Mutational analysis of an antibody Fv against a DUF7673 domain-containing protein

The target was a DUF7673 domain-containing protein from Pseudomonadota, of which the sequence below may represent one domain. The modelled site comprised helical surfaces and adjoining loops.

Target sequence: MIPGTSATTPPQRRPVILHVSFDEAGAAIGRLLAIAMPPTRAAETGASWKVADFLLAWWNGDECGHFPIIHLCNVDAVIAEDMLTIMAYLAQESTTYADAWGYRDAMGDLWVRYRGDPAEAV

Starting Fv: VH: QVQLVQSGAEVKKPGSSVKVSCKASGYTFTDYDMNWVRQAPGQGLEYLGIINVRLSTTNYNEKFKGRVTITADKSTSTAYMELSSLRSEDTAVYYCARFLFVPYRGRTNEAVWGQGTMVTVSS VL: DVVMTQSPLSLPVTLGQPASISCRSSQSVVFDDGEIYLYWFQQRPGQSPRRLIYQGSNRDSGVPDRFSGSGSGTDFTLKISRVEAEDVGVYYCMQSREDPPTFGQGTKLEIK

Computed backbone of the complex, before any changes:
């Protein structure tokens, strides 16, 4: 018997690498939204559009685009940690969108800013 | 009806700070950014900064960075602008204004201005 | 900072006649996505400013259709097709393409 190991039923077949709460995931989403949507376009950084790609790939990847995983190497570590936090939460749940945290309107704004027809052009 | 009501006029000494409030009503406070602009007597408009109220992110005119702080209290629908280390050249009317530089989906882009707050800095 | 230069600085106009105000920026106010970050404001005597035009050519709600904005790149124009007495005031252009947002020096419109 390995010391310190419980003698009870082994863990179920669940993804268990990281345990992330609903509130932790929501906070990570909020921080990433802030990076992707500063109040002016002039304040956007190279990370801003990578974060937008990440959030939109989750929100509706078939229509909103994709996120190349290599971009985890090209953002600050705290940004990458927030991305991983969200991914860990999503691996625990079968279907969850930013709408669950009340971010539906913010995600729509993100989509228009980075993917929308420049409705602004109309 | 959409309305922005600012705090009253202030007289301050050089080196002190001022905090101007801007109470919003008639709309969902978190749906819009809040801008701050000033106008010295007889002069044009000068931009101070902006807050995204939903996300609590700010962007300041570098001229005032280190002296200006913009905040928002979502529970009272009130935005604040604090300017520290006041100088006589900071004498101006300070305005809050609801408008978007970048349109948000599903929201009107109608601009609304507060009535202005006169801040006088004199020794 | 992006310098916004308005002309004329003083604009006397006869009632019912057109007026045109020019605004030139020291660098492009068009963003990489093609969007125009140029705005027009009106300030009547003794009043708070009022935005008339956003993103180059879009009128704010409640702005009469006699006001129109046009231009691209660095050169922009606000036109009033038929000036009315209520149009008296100072007009400002502003850019938000670069931080900080900056205003032109203003154009005072008067009835002659």
């Amino acid at each position: 018997m390995i010391p310190g190991t419980s003698a009870t039923t082994p863990p179920q077949r669940r993804p268990v690498i990281l345990h992330v709460s609903f509130d932790e995931a929501g906070a990570a989403i909020g921080r990433l939204l802030a990076i992707a949507m500063p109040p002016t376009r002039a304040a956007e950084t190279g990370a801003s559009w990578k974060v937008a790609d990440f959030l939109l790939a989750w929100w509706n990847g078939d229509e909103c685009g994709h996120f190349p995983i290599i971009h985890l190497c090209n953002v600050d570590a705290v940004i990458a940690e927030d991305m991983l936090t969200i991914m860990a939460y999503l691996a625990q749940e079968s279907t969850t969108y930013a709408d669950a945290w009340g971010y539906r309107d913010a995600m729509g704004d993100l989509w228009v800013r980075y993917r929308g027809d420049p409705a602004e052009a109309v | 009806q959409v309305q922005l009501v600012q705090s009253g006029a202030e007289v301050k000494k050089p080196g002190s700070s001022v905090k101007v409030s801007c109470k919003a009503s008639g709309y969902t406070f978190t749906d819009y950014d809040m801008n701050w602009v000033r106008q010295a007597p007889g002069q044009g408009l000068e931009y101070l900064g902006i807050i995204n109220v939903r996300l609590s992110t700010t962007n300041y005119n570098e001229k005032f960075k280190g002296r200006v702080t913009i905040t928002a209290d979502k529970s009272t629908s009130t935005a604040y602008m604090e300017l520290s280390s006041l100088r006589s050249e900071d004498t101006a009317v300070y305005y809050c204004a609801r408008f978007l530089f970048v349109p948000y989906r599903g929201r009107t882009n109608e601009a609304v201005w507060g009535q202005g707050t006169m801040v006088t800095v004199s020794s | 900072d992006v310098v916004m230069t308005q002309s004329p600085l003083s604009l006397p106009v006869t009632l019912g006649q057109p007026a045109s105000i020019s605004c030139r920026s020291s660098q492009s106010v068009v963003f990489d996505d093609g969007e125009i970050y140029l705005y027009w404001f009106q300030q009547r005597p003794g009043q708070s400013p009022r935005r008339l035009i956003y993103q180059g050519s879009n009128r704010d709600s409640g702005v009469p259709d006699r006001f129109s904005g046009s231009g691209s790149g660095t050169d922009f124009t606000l036109k009033i097709s038929r000036v009315e007495a209520e149009d008296v005031g100072v007009y400002y252009c502003m850019q938000s393409r670069e931080d900080p947002p900056t205003f032109g020096q203003g154009t005072k419109l008067e009835i002659k």

Residues are numbered sequentially along each chain, without an antibody numbering scheme. In the starting model, both antibody chains met the target segment from Pro39 to Ala42, while the heavy chain also reached target Leu33, Ala34 and the helix bearing Asp109. All structures and binding effects were computational predictions and remain to be confirmed by experiment.

Step 1. Heavy-chain R105K + light-chain Y37R altered CDR-H3 and CDR-L1. The arginine had lain against target Gly108 and Val112, with a backbone hydrogen bond to Asp109, and the tyrosine against target Arg41. The variant was a poorer predicted binder than the starting design. It could not be placed reliably, although repulsion between the new arginine and target Arg41 may have contributed.

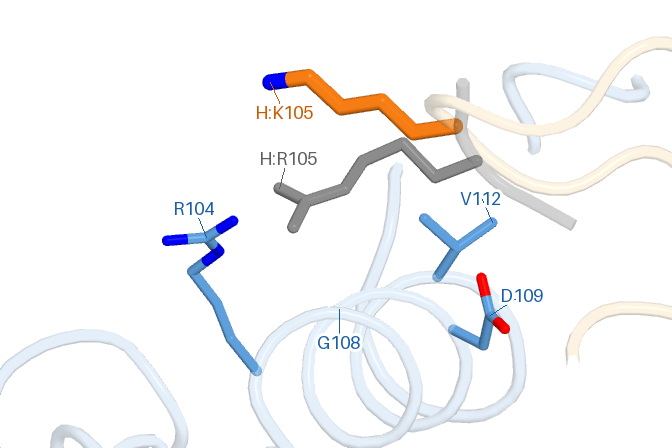
Heavy-chain R105K overlaid on the earlier pose, with the old side chain in gray, the new one in orange and target Arg104, Gly108, Asp109 and Val112 in blue. In every panel, a dashed line is a polar contact in that particular model; the text counts only contacts that most of the models share.

Step 2. Heavy-chain D33Y + R105Y replaced a CDR-H1 aspartate that grazed target Pro39 and the same arginine beside the Asp109 helix. A poorer predicted binder resulted. No dependable pose emerged, so the effects of the two aromatic rings remained unexplained.

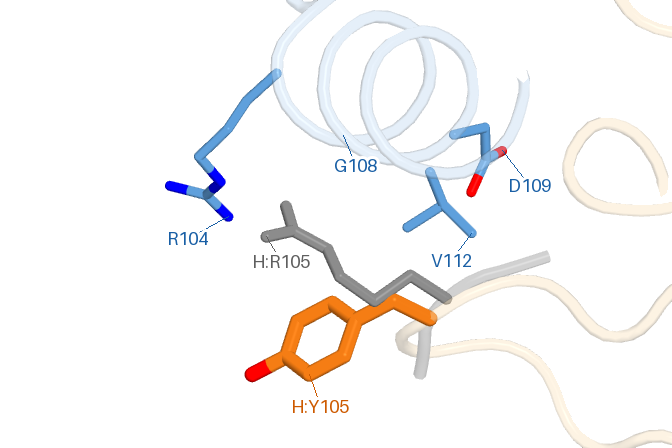
Heavy-chain R105Y overlaid on the earlier pose near target Gly108, Asp109 and Val112.

Step 3. Heavy-chain V102I + light-chain D99T changed a CDR-H3 valine touching target Arg41 and Arg113, and a CDR-L3 aspartate that hydrogen-bonded to target Thr40 and contacted Ala42. This pair made a far poorer predicted binder. Its placement was uncertain, with crowding by isoleucine and loss of the carboxylate both possible causes.

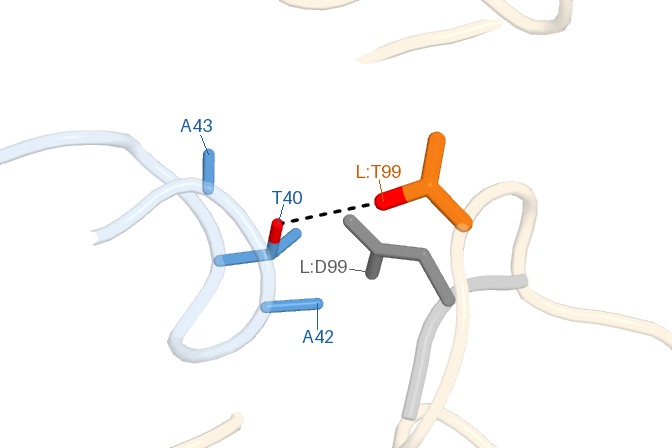
Light-chain D99T beside target Thr40, Ala42 and Ala43.

Step 4. Light-chain D99P alone removed the aspartate bonded to target Thr40. The result was a much poorer predicted binder. Although no trustworthy pose was available, proline lacks a hydrogen-bonding side chain and may also have distorted CDR-L3.

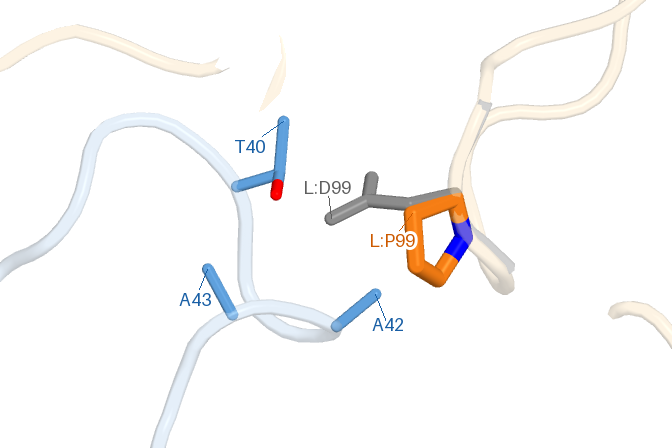
Light-chain D99P overlaid on the earlier pose near target Thr40, Ala42 and Ala43.

Step 5. Heavy-chain Y104Q + light-chain R97Y replaced a CDR-H3 tyrosine resting on target Asp109 and a CDR-L3 arginine that scarcely reached target Ala42. Together they gave a far poorer predicted binder. The interface was unresolved, and the loss could not be assigned to either mutation.

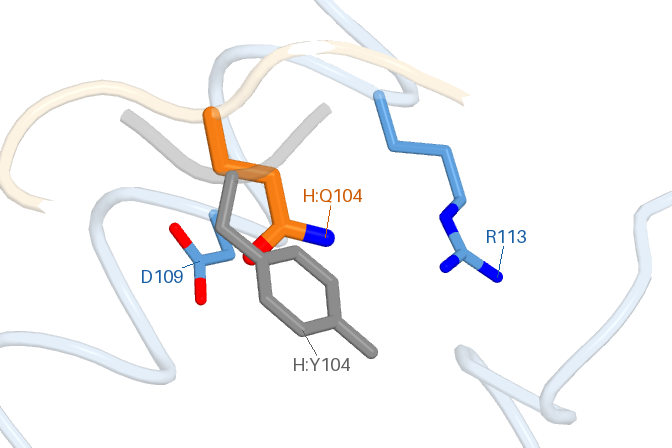
Heavy-chain Y104Q overlaid on the earlier pose near target Asp109 and Arg113.

Step 6. Heavy-chain I50M + R105E changed a CDR-H2 isoleucine against target Pro39 and reversed the charge beside target Gly108, Asp109 and Val112. This variant was a far poorer predicted binder. Its pose was unreliable, but glutamate may have been repelled by target Asp109, and flexible methionine may have fitted the proline less well.

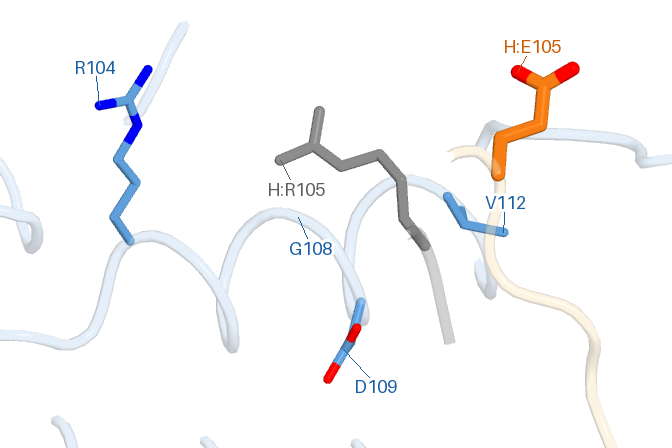
Heavy-chain R105E beside target Gly108, Asp109 and Val112.

Step 7. Heavy-chain F101L exchanged a CDR-H3 phenylalanine lying against target Thr40 for a smaller aliphatic residue. It produced a far better predicted binder and became the running best. Leucine only brushed target Pro39 and Thr40, while heavy-chain Asn59 gained contact with target Pro39, and light-chain Glu35 with target Pro118. Removing the ring probably let neighboring residues settle against the target.

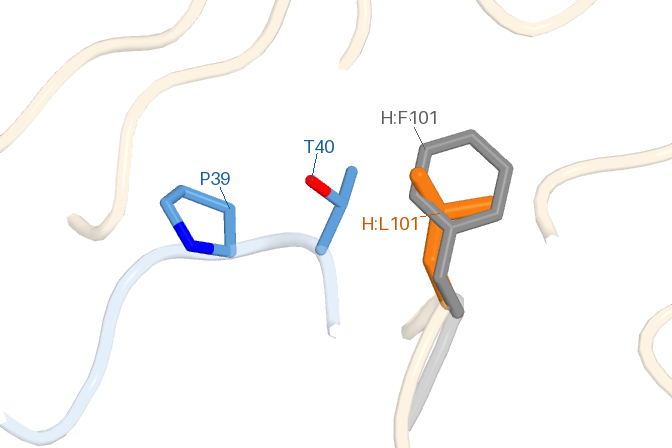
Heavy-chain F101L beside target Pro39 and Thr40.

Step 8. Heavy-chain L101V + V102N shortened that leucine and replaced the valine that now touched target Thr40, Arg41 and Arg113. Relative to the running best, this was a poorer predicted binder. Heavy-chain Val101 kept the light contacts of leucine, but Asn102 retained only target Arg41. Despite new light-chain contacts with target Thr40 and Arg41, packing was lost at target Asp109, Val112 and Pro118. The polar asparagine may have been responsible, although it was not tested alone.

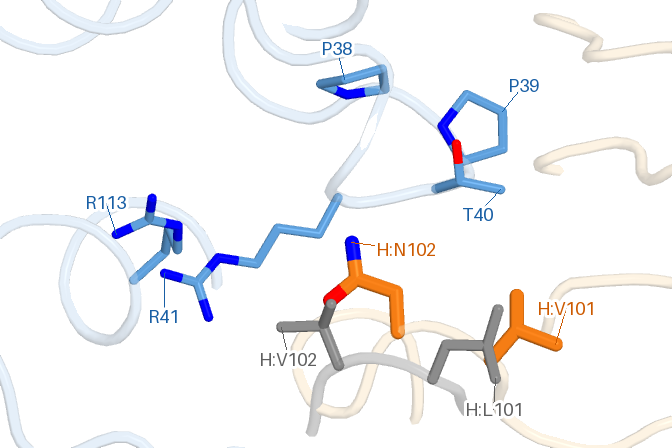
Heavy-chain L101V + V102N beside target Pro39, Thr40, Arg41 and Arg113.

Step 9. Light-chain F31Y added a hydroxyl to the CDR-L1 ring lying against target Arg41. The tyrosine variant was a poorer predicted binder. It kept that contact and added a hydrogen bond to target Glu44, so the contacts did not explain the decline.

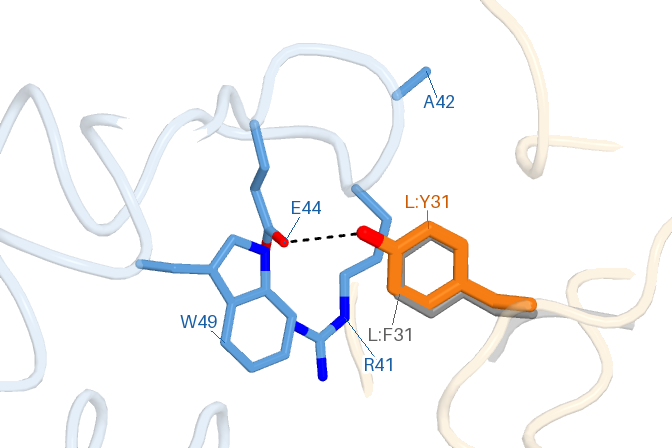
Light-chain F31Y beside target Arg41, Ala42, Glu44 and Trp49.

Step 10. Heavy-chain L55F + light-chain D99L enlarged a CDR-H2 leucine touching target Leu33 and Met37, and replaced the aspartate bonded to target Thr40. The combination yielded a poorer predicted binder. Phenylalanine additionally reached target Ala34, and the new leucine kept target Ala42, but the Thr40 hydrogen bond disappeared, as did the contact between heavy-chain Asn59 and target Pro39. A need for the aspartate would agree with steps 3 and 4.

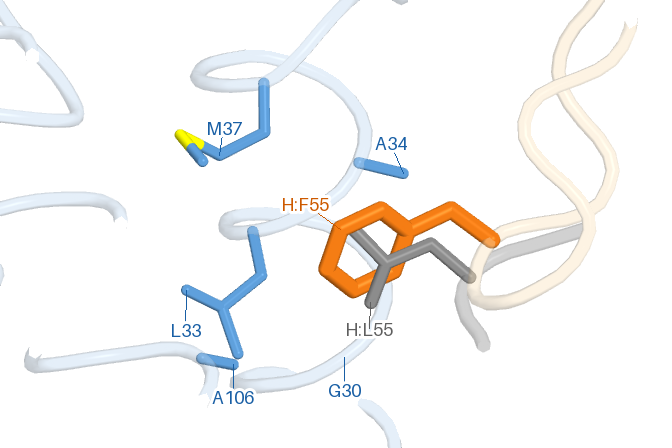
Heavy-chain L55F beside target Leu33, Ala34 and Met37.

Step 11. Heavy-chain R54Y + light-chain E35I replaced a CDR-H2 arginine skimming target Asp105 and Ala106, and a CDR-L1 glutamate that touched target Pro118 close to the like-charged Asp117. This better predicted binder became the running best, with F101L retained. Tyrosine hydrogen-bonded to the backbone of target Gly102 and lay against Tyr103, whereas isoleucine made no persistent contact. Heavy-chain Asp31 also no longer sat close to target Asp105. Both new contacts and reduced repulsion may have helped, but neither mutation was isolated.

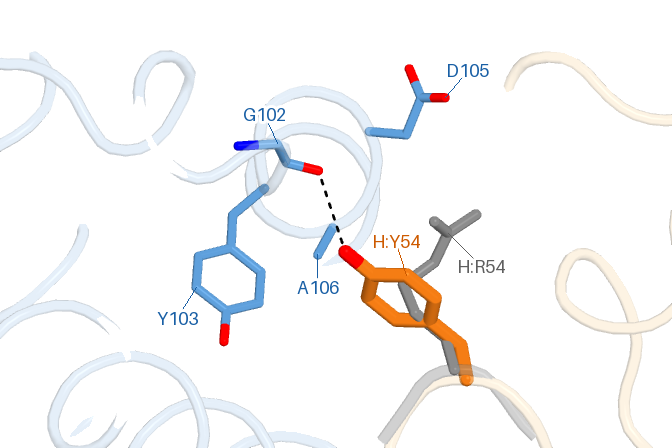
Heavy-chain R54Y beside target Gly102, Tyr103, Asp105 and Ala106.

Step 12. Heavy-chain V102E introduced an acid where valine met target Thr40, Arg41 and Arg113. A far poorer predicted binder resulted. Glutamate kept the first two contacts and hydrogen-bonded to the Arg41 backbone, but formed no salt bridge, and light-chain Tyr37 lost contact with target Arg41. Despite the nearby arginines, this position appeared to suit a compact nonpolar residue.

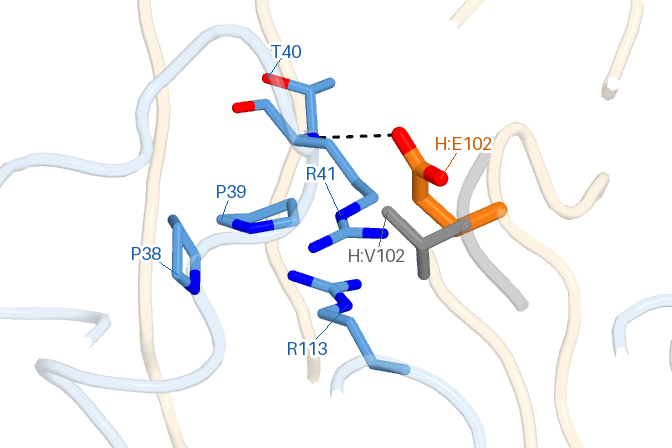
Heavy-chain V102E beside target Thr40, Arg41 and Arg113.

Step 13. Heavy-chain N52F enlarged a CDR-H2 asparagine in marginal contact with target Met37 and Pro39. The variant was a much poorer predicted binder. Phenylalanine lay against target Pro39, while heavy-chain Tyr54 lost its packing with target Tyr103. New hydrogen bonds joined heavy-chain Tyr54 to the target Ala106 backbone and heavy-chain Tyr104 to target Arg113, suggesting that the added bulk had rearranged the interface unfavorably.

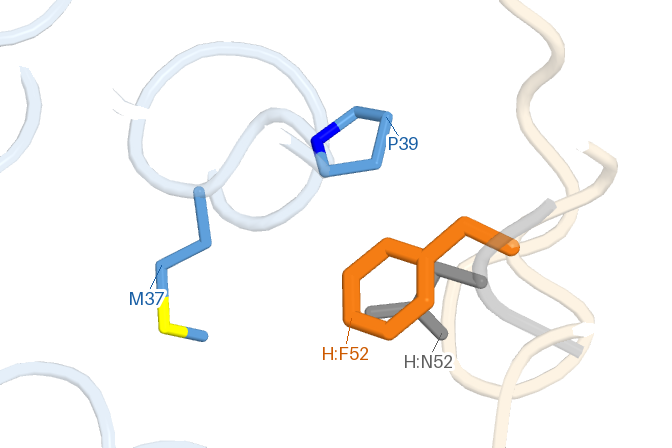
Heavy-chain N52F beside target Met37 and Pro39.

Step 14. Heavy-chain Y104S replaced a tyrosine that, in the running best, rested against target Val122 and shared a backbone-to-backbone hydrogen bond with it. Serine gave a poorer predicted binder. It preserved that bond and added one to target Asp109, but lost the Val122 packing. Contacts gained elsewhere with target Thr40 and Trp111 apparently did not compensate for the ring.

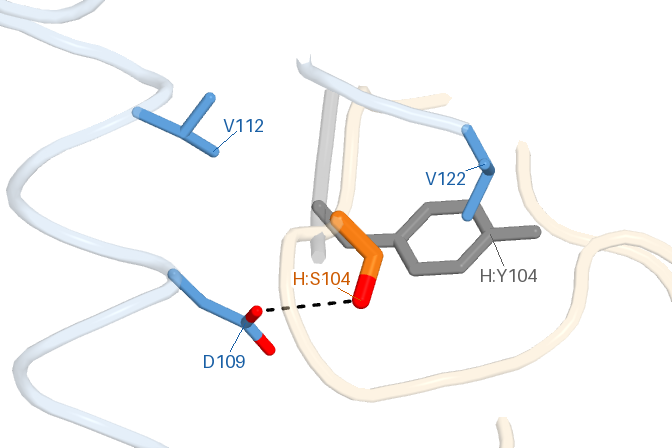
Heavy-chain Y104S beside target Asp109, Val112 and Val122.

Step 15. Heavy-chain Y104D + light-chain F31Y changed the rings against target Val122 and Arg41, respectively. This was a far poorer predicted binder. The pose shifted, leaving aspartate faintly touching target Thr45, Gly46 and Ala47, and the new tyrosine on target Pro39. Heavy-chain Arg105 lost its contacts with target Gly108 and Asp109. Because F31Y alone had cost less, the aspartate probably added to the loss, perhaps through repulsion from target Asp109.

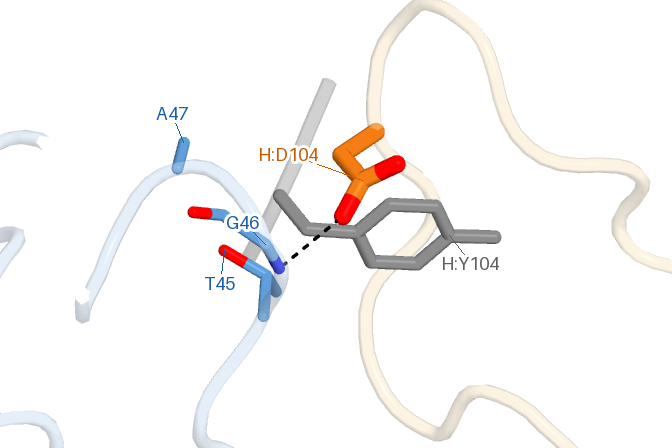
Heavy-chain Y104D near target Thr45, Gly46 and Ala47, with the earlier binder overlaid on the new pose.

Step 16. Heavy-chain Y104L substituted an aliphatic side chain for the tyrosine on target Val122. It made a poorer predicted binder. Leucine touched target Asp109 but lost both interactions with Val122, whose backbone instead bonded to heavy-chain Asn109. Hydrophobicity alone seemed insufficient to replace tyrosine.

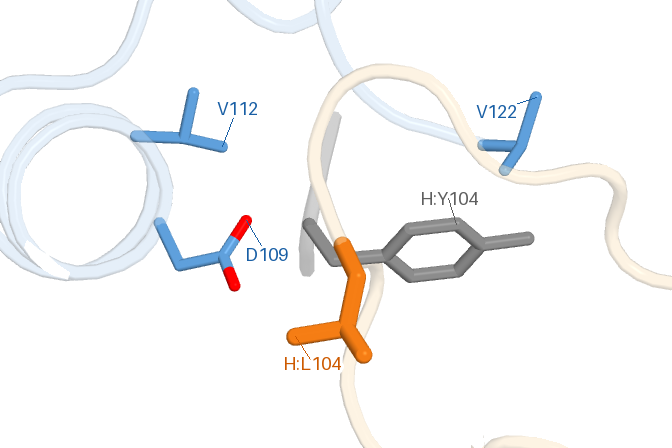
Heavy-chain Y104L beside target Asp109, Val112 and Val122.

The best design overall came from step 11 and carried heavy-chain R54Y + F101L + light-chain E35I. It was a far better predicted binder than the starting Fv, with an interface modelled at moderate confidence.

Final Fv: VH: QVQLVQSGAEVKKPGSSVKVSCKASGYTFTDYDMNWVRQAPGQGLEYLGIINVYLSTTNYNEKFKGRVTITADKSTSTAYMELSSLRSEDTAVYYCARFLLVPYRGRTNEAVWGQGTMVTVSS VL: DVVMTQSPLSLPVTLGQPASISCRSSQSVVFDDGIIYLYWFQQRPGQSPRRLIYQGSNRDSGVPDRFSGSGSGTDFTLKISRVEAEDVGVYYCMQSREDPPTFGQGTKLEIK

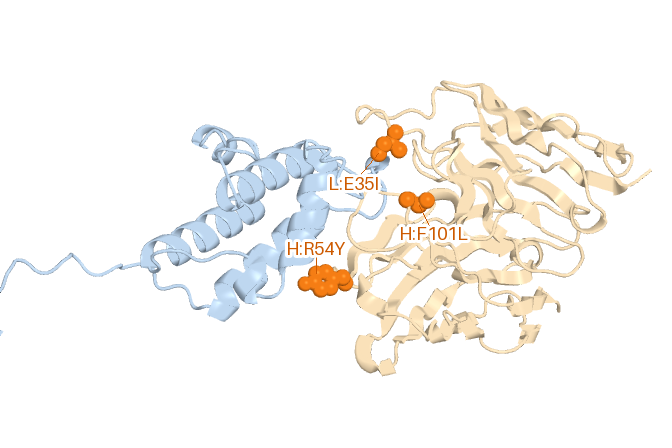
The final complex, with the target in pale blue, the Fv in pale orange and the side chains that differ from the start as orange spheres.

The predictions favored a close but uncrowded fit around target Pro39 to Ala42. On the heavy chain, this meant leucine over phenylalanine at 101, compact nonpolar Val102, small Asn52 and Ile50 against the proline. Heavy-chain Asn59 and light-chain Asp99 supplied hydrogen bonds to target Thr40, while light-chain Phe31, Tyr37 and Asp33 met target Arg41 with two rings and a salt bridge.

Further out, the favored design placed heavy-chain Leu55 on the hydrophobic patch at target Leu33, heavy-chain Arg105 and Arg107 at target Asp109, and heavy-chain Tyr104 against target Val122. Heavy-chain Tyr54 and uncharged light-chain Ile35 were favored as a pair. The predictions argued against phenylalanine at heavy-chain 52 or 101, acids at heavy-chain 102 and probably 104 and 105, and replacement of heavy-chain Tyr104 or light-chain Asp99. An added hydrogen bond did not by itself make a better predicted binder.